Client: How does a nanobody grip a mostly helical surface where greasy side chains lie among charged ones? My target is a PROP1-like PPR domain-containing protein from Hologalegina.

Target: MRMLASGVSPNAYTYAVLIRVLVKDAKFLKDAKEYVLEMMDKGMRPNAETYTAVFKGLVREEKLDEAVQLLEQMKAKGFVPDEKAVGEVLADKRGSVFRNVMNILFGN

Starting nanobody: QVQLVESGGGSVQAGGSLRLSCAASGNVSSILIMGWFRQGPGKEREGVASIIVVFGKTYYTDSVKGRFTISQDNAKNTIYLQMNSLKPEDTAMYFCAGTAVDEDSGSGFTIVMYWGRGTQVTVSS

A model of the two together, with the target as the first chain:
């Protein structure tokens, strides 16, 4: 029984589920970003569902500078997010915002 | 399934303290987040404090920061809410809540929210 996981390290699944819960509430988006970066620091690779959930939350809350910052931090840790997956999440924004963010992120 | 049972509510004068407990039982290893919500008379239920159980990271609504402390005891599958410097506006029914994962449905997972029955806290002037 492990409600309080003494001696058990979180795995990628634990992070993915936690992040998906956190992104639903604007006040926890910062924590969701931090957990994506934390799992990478521990040698885990976030799957597309996990990191796009965070980007989607940031776009929903109009925090596009934070989305750019997150992408830069992921790249600095040696992880290049799937451009198609990120672009699909961002496609709902106004065209100029979308083009600016995609140009900054991927040189488009 | 998860069951949550609160205790520790009661009446206290303004400035006083109370400590609430919430014991979890059942499939407790599936719990990711536990916390406290409250609902005052004629008000909507609001979050008070929460803890991510595997990391011990805590969160508080602004109106209770510095006065309330959420904590956990892993040997007892229990979280606590230490409420200090209580004010009349803290009067509410306090509910324990837990966010858990159900992994038994195919290739995905489902998030389930469990609630206790609540414990009354009354703060008089």
């Amino acid at each position: 029984m492990r409600m309080l996981a003494s001696g058990v390290s979180p795995n990628a699944y634990t992070y993915a589920v936690l992040i998906r819960v956190l992104v639903k509430d604007a006040k926890f988006l910062k924590d969701a970003k931090e957990y994506v970066l934390e799992m990478m620091d521990k040698g885990m690779r976030p799957n597309a569902e996990t990191y796009t959930a965070v980007f989607k939350g940031l776009v929903r809350e109009e925090k596009l500078d934070e989305a750019v910052q997150l992408l830069e931090q992921m790249k600095a840790k040696g992880f290049v997010p799937d451009e198609k997956a990120v672009g699909e999440v961002l496609a709902d924004k106004r065209g100029s915002v979308f083009r600016n963010v995609m140009n900054i992120l991927f040189g488009n | 399934q998860v069951q949550l049972v609160e205790s520790g509510g009661g009446s206290v004068q303004a400035g006083g303290s109370l400590r609430l407990s919430c014991a979890a039982s059942g499939n407790v290893s599936s719990i990711l987040i536990m916390g406290w919500f409250r609902q005052g008379p004629g008000k909507e239920r609001e979050g008070v404090a929460s803890i991510i159980v595997v990391f011990g990271k805590t969160y508080y609504t602004d109106s209770v920061k510095g006065r309330f402390t959420i904590s956990q005891d892993n040997a007892k599958n229990t979280i606590y809410l230490q409420m200090n410097s209580l004010k009349p506006e803290d009067t509410a029914m306090y509910f324990c809540a837990g966010t858990a994962v159900d992994e038994d449905s195919g290739s995905g997972f489902t998030i389930v929210m469990y609630w206790g029955r609540g414990t009354q806290v009354t703060v008089s002037s």

Consultant: It has to cover nonpolar surface while leaving charges with water or a partner. The structures and binding effects here, however plausible, are computed rather than measured. Numbering is sequential along each chain, not by an antibody scheme.

Client: In the binder, Ile31 touches target Met3, Val54 target Ala5, Tyr59 target Phe28 and Asp31, and Phe109 target Tyr13, Val17 and Arg20. Before I order Ile31 to Leu, Val54 to Thr, Tyr59 to Phe and Phe109 to Leu together, does binding suffer?

Consultant: Yes, predicted binding suffers. The mutant has no reliable docking position, and no single change can be blamed.

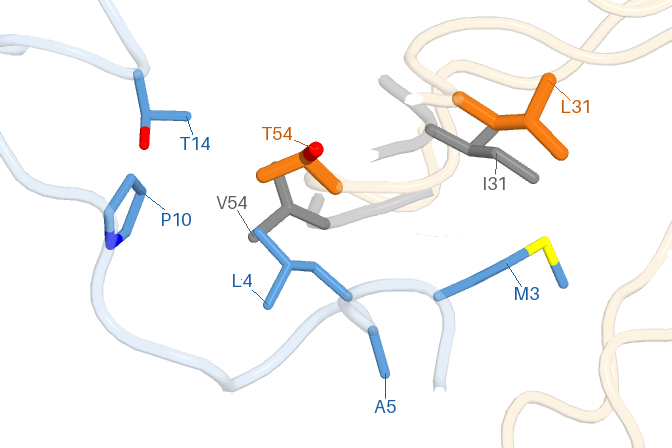
Val54 to Thr and Ile31 to Leu, old side chains gray and new orange, with target Met3, Ala5 and Pro10 in blue. These views use one predicted model apiece and draw its polar contacts as dashes; the discussion ignores those that don't recur across predictions.

Client: CDR3's Ile111 rests on target Val21. Would Ile111 to Trp hurt?

Consultant: Yes, it's predicted to hurt. The binder's placement becomes uncertain, perhaps because the indole is too bulky.

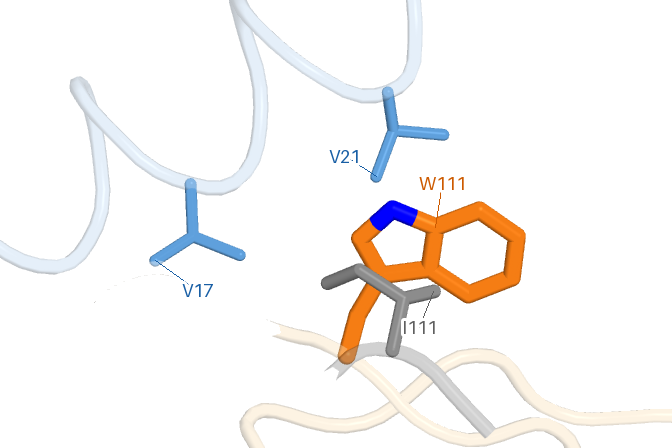
Ile111 to Trp, with target Val17 and Val21.

Client: CDR2's Phe55 lies against target Pro10, Tyr15, Leu18 and Tyr35. Is Phe55 to Asn beneficial, detrimental or neutral?

Consultant: Detrimental, as modelled, with no convincing complex. A small polar amide probably cannot replace a ring in this hydrophobic patch.

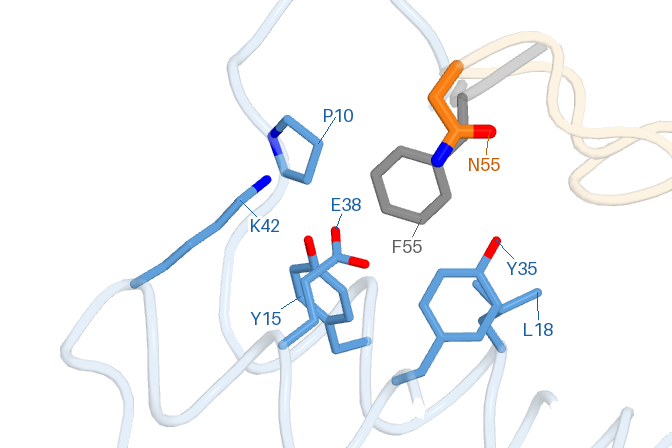
Phe55 to Asn, with target Pro10, Tyr15, Leu18 and Tyr35.

Client: CDR2's Ile52 touches target Leu18 and Tyr35. Does Ile52 to Ala make the binder less effective?

Consultant: Yes, it's expected to be less effective. No clear arrangement emerges; alanine likely leaves a gap.

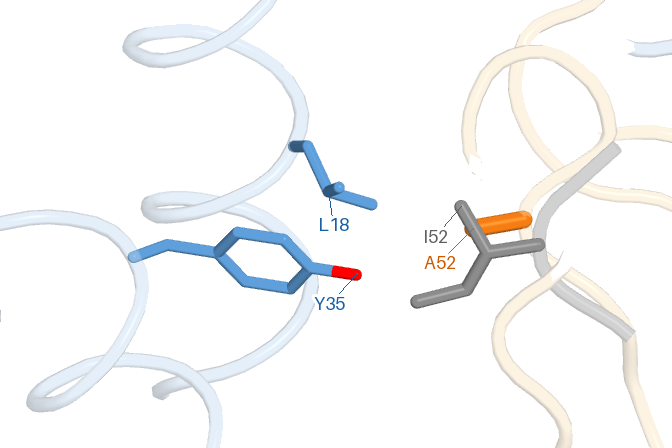
Ile52 to Ala, with target Leu18 and Tyr35.

Client: In CDR1, Ser29 grazes the target's first three residues, Ile31 meets its Met3 and Ile33 its Leu18. Is binding better or worse with Ser29 to Arg, Ile31 to Arg, Ile33 to Pro and Phe55 to Pro?

Consultant: Worse, by prediction, and without a dependable fit. Prolines may distort the loops, but the effects cannot be separated.

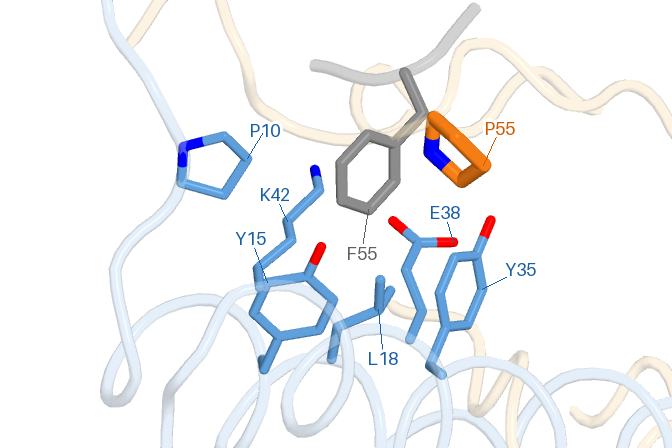
Phe55 to Pro, overlaid on the earlier pose, with target Pro10, Tyr15, Leu18 and Tyr35.

Client: CDR2's Val53 only brushes target Met3 and Leu4. Before I order Val53 to Ala, does it hurt?

Consultant: No, it's predicted to be essentially neutral. Alanine still brushes target Leu4, and contacts lost elsewhere with target Met3 and Tyr13 apparently cost little. The starting design remains the current lead.

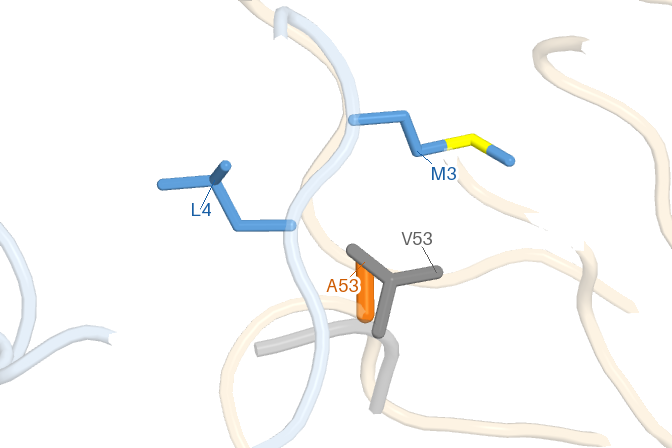
Val53 to Ala, with target Met3 and Leu4.

Client: CDR1's Gly26 has no lasting contact. Would Gly26 to Ser hurt, alongside Ile52 to Tyr, Phe55 to Tyr and Tyr59 to Phe at those CDR2 contacts?

Consultant: Yes, it's predicted to hurt, leaving the docking unresolved. Crowding in CDR2 is one possible cause.

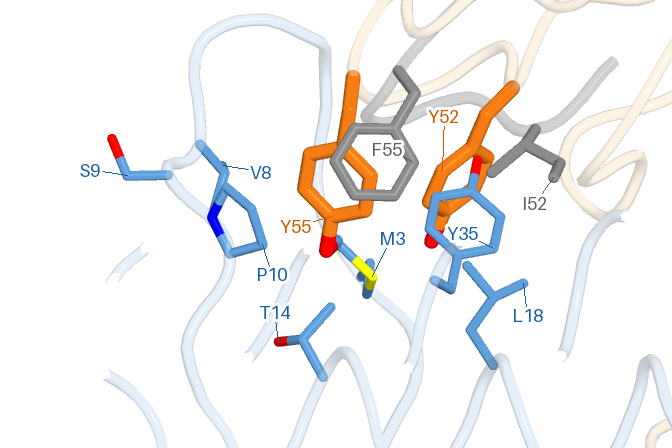
Phe55 to Tyr and Ile52 to Tyr, with target Pro10, Thr14, Leu18 and Tyr35.

Client: How would you label Phe55 to Tyr alone, in its hydrophobic patch?

Consultant: Detrimental, in the predictions, with no settled placement. Only a hydroxyl is added, so the patch may lack room or a partner for it.

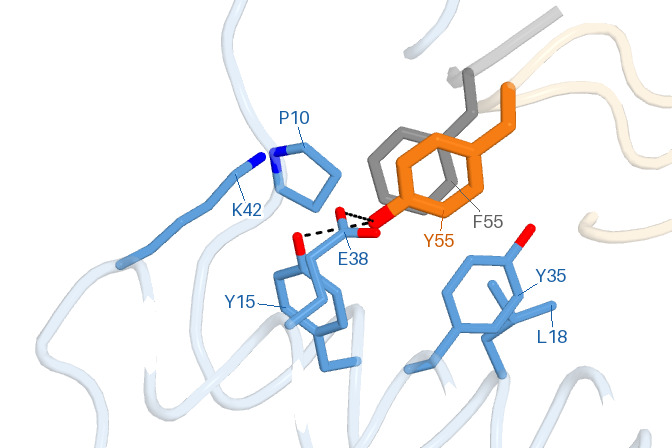
Phe55 to Tyr, with target Pro10, Tyr15, Leu18 and Tyr35.

Client: CDR1's Leu32 touches target Val17. Is the binder less effective with Leu32 to Ile, plus Phe55 to Ala, Tyr59 to Thr and Phe109 to Tyr at its aromatic contacts?

Consultant: Yes, less effective as computed, with no trustworthy complex. Losing two rings plausibly removes too much packing.

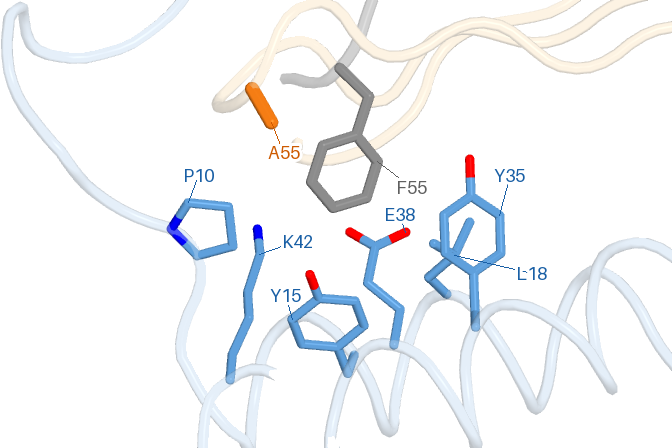
Phe55 to Ala, with target Pro10, Tyr15, Leu18 and Tyr35.

Client: At hydrophobic positions we've covered, do Ile52 to Val, Val53 to Asn, Phe55 to Ile and Ile111 to Trp leave binding better or worse?

Consultant: Worse, as modelled, and the orientation is unclear. Trp111 is unfavorable alone, though the others may contribute.

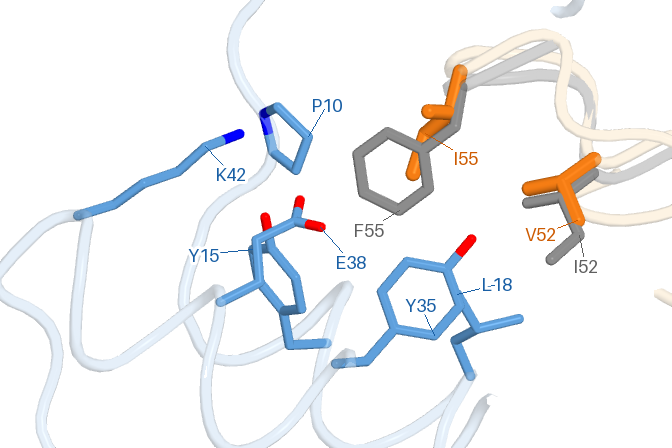
Phe55 to Ile and Ile52 to Val, overlaid on the earlier pose, with target Pro10, Tyr15, Leu18 and Tyr35.

Client: Before I order Leu32 to Tyr, at the contact with target Val17, does it hurt?

Consultant: No, it's predicted to help. Tyr32 spans target Val17 and Leu18, probably because its ring covers more nonpolar surface. Binder Ile52 gains target Leu22 and binder Ile111 gains target Lys24, while binder Val101 and Phe109 leave target Tyr13. This mutant becomes the current lead.

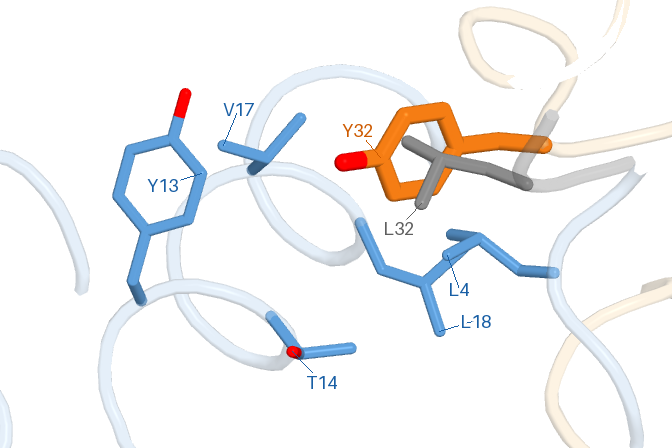
Leu32 to Tyr, with target Leu4, Val17 and Leu18.

Client: Binder Ser29 now rests against target Met1. Would Ser29 to Lys hurt?

Consultant: No, no real effect is expected. Lysine only skims the target's first three residues, probably staying in water. The current lead keeps serine.

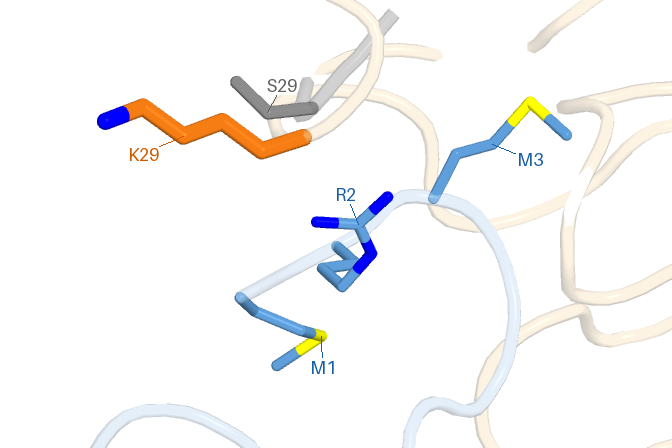
Ser29 to Lys, with target Met1, Arg2 and Met3.

Client: Binder Tyr32 covers target Val17 and Leu18. Is Tyr32 to His beneficial, detrimental or neutral?

Consultant: Detrimental, by prediction, with no credible docking. Histidine may be too polar for a surface that accepts leucine and favors tyrosine.

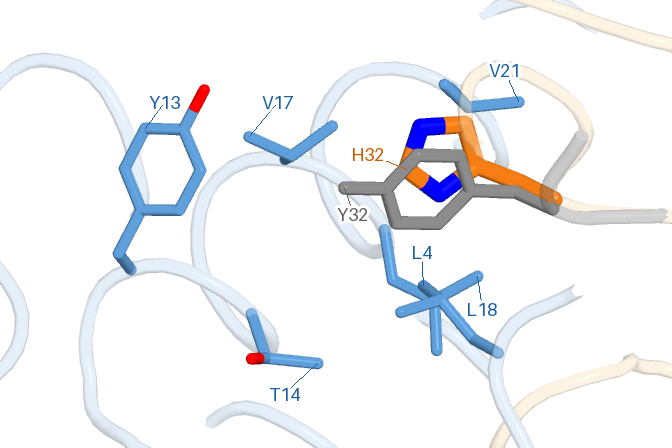
Tyr32 to His, overlaid on the earlier pose, with target Leu4, Val17 and Leu18.

Client: CDR2's Tyr59 contacts target Phe28 and Asp31, hydrogen bonding to the latter. Does Tyr59 to His make the binder less effective?

Consultant: No, it's predicted to be far more effective, and becomes the current lead. His59 keeps the Phe28 contact and the hydrogen bond, while binder Ile52 now reaches target Asp31. The smaller ring may let CDR2 settle closer, though the contacts hardly explain so large a gain.

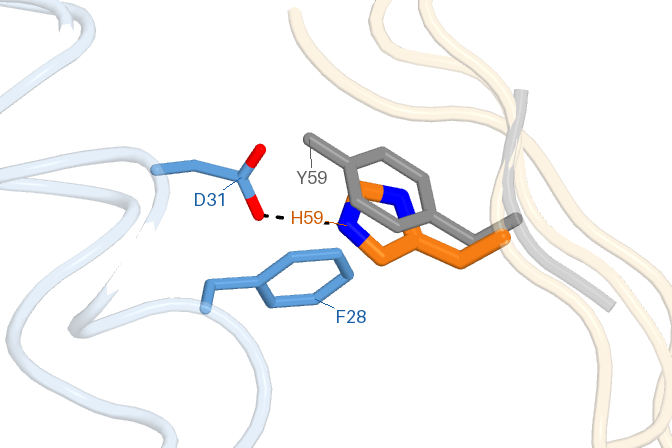
Tyr59 to His, with target Phe28 and Asp31.

Client: Binder Ile52 now touches target Leu18, Leu22, Asp31 and Tyr35, and CDR3's Thr99 grazes target Val21. Is binding better or worse with Ser29 to Ala, Ile52 to Phe, His59 to Thr and Thr99 to Ser?

Consultant: Far worse, as computed, with no well-defined complex. Phenylalanine may crowd the site and threonine may fall short of target Asp31, but neither change is isolated.

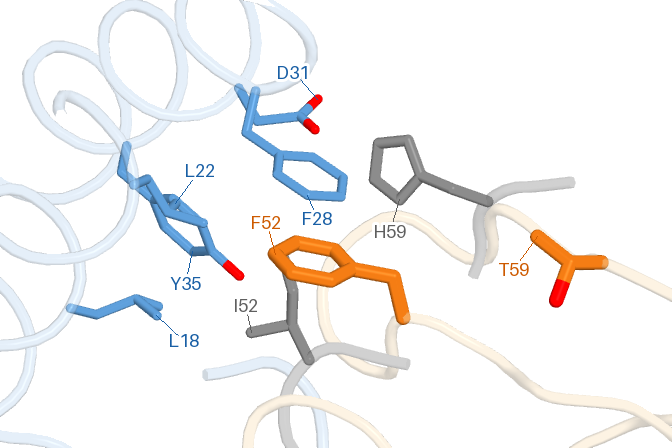
Ile52 to Phe and His59 to Thr, with target Leu18, Leu22, Phe28, Asp31 and Tyr35.

Client: CDR1's Val28 contacts the target's first three residues, and CDR2's Val54 its Leu4. Binder Gly56 and Met113 lack steady contacts. Before I order Val28 to Thr, Val54 to Leu, Gly56 to Ala and Met113 to Glu, does binding suffer?

Consultant: No, predicted binding improves, and all four are kept. Leu54 reaches target Pro10, Thr28 only brushes its old partners, and Ala56 and Glu113 make no steady contact. Binder Ile33, Ile52 and Asn74 gain target Leu22, Phe28 and Met3 respectively, while binder Met34 loses Met3. The interface may seat better, but no single change earns the credit.

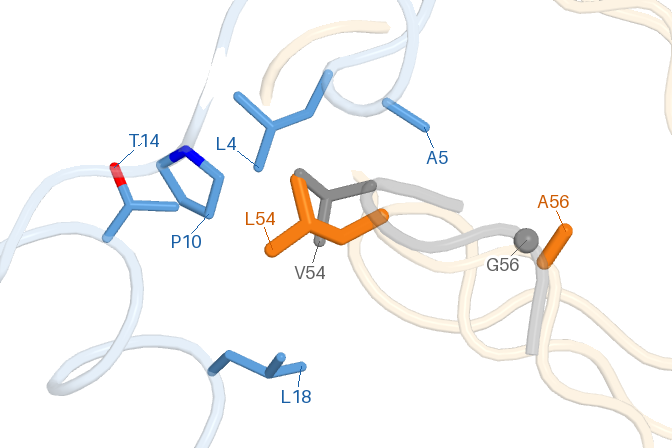
Val54 to Leu and Gly56 to Ala, with target Leu4, Ala5 and Pro10.

Client: Which design is best overall?

Consultant: That mutant, combining Tyr32 and His59 with Thr28, Leu54, Ala56 and Glu113. It has a confidently modelled interface and is predicted to bind far better than the start.

Its sequence: QVQLVESGGGSVQAGGSLRLSCAASGNTSSIYIMGWFRQGPGKEREGVASIIVLFAKTHYTDSVKGRFTISQDNAKNTIYLQMNSLKPEDTAMYFCAGTAVDEDSGSGFTIVEYWGRGTQVTVSS

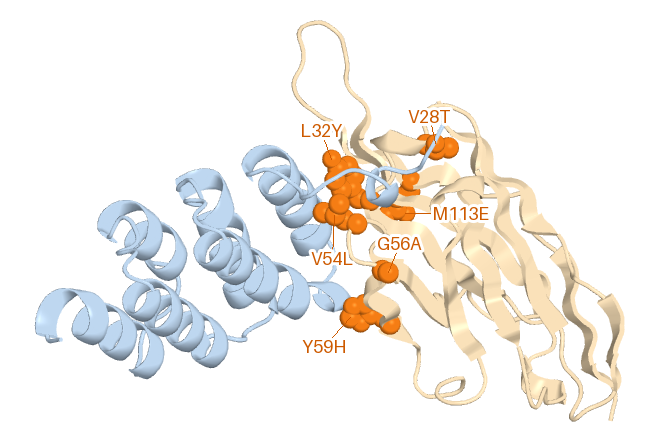
The final complex, target pale blue and binder pale orange, with side chains that differ from the start as orange spheres.

Client: So what does this target want from a binder?

Consultant: The predictions favor a closely fitted hydrophobic core: binder Phe55's plain ring against target Pro10, Tyr15, Leu18 and Tyr35, binder Ile52's branched chain beside it, and binder Tyr32's broad ring over target Val17 and Leu18. Binder Ile33 and Ile111 cover target Val21. At the polar edge, target Asp31 takes a hydrogen bond from the binder's compact His59 and a salt bridge from its Lys57.

Lightly engaged binder positions 29 and 53 tolerate lysine and alanine respectively. The predictions argue against adding polarity at 55, even one hydroxyl, and against histidine at 32, shrinking 52 to alanine or enlarging 111 to tryptophan.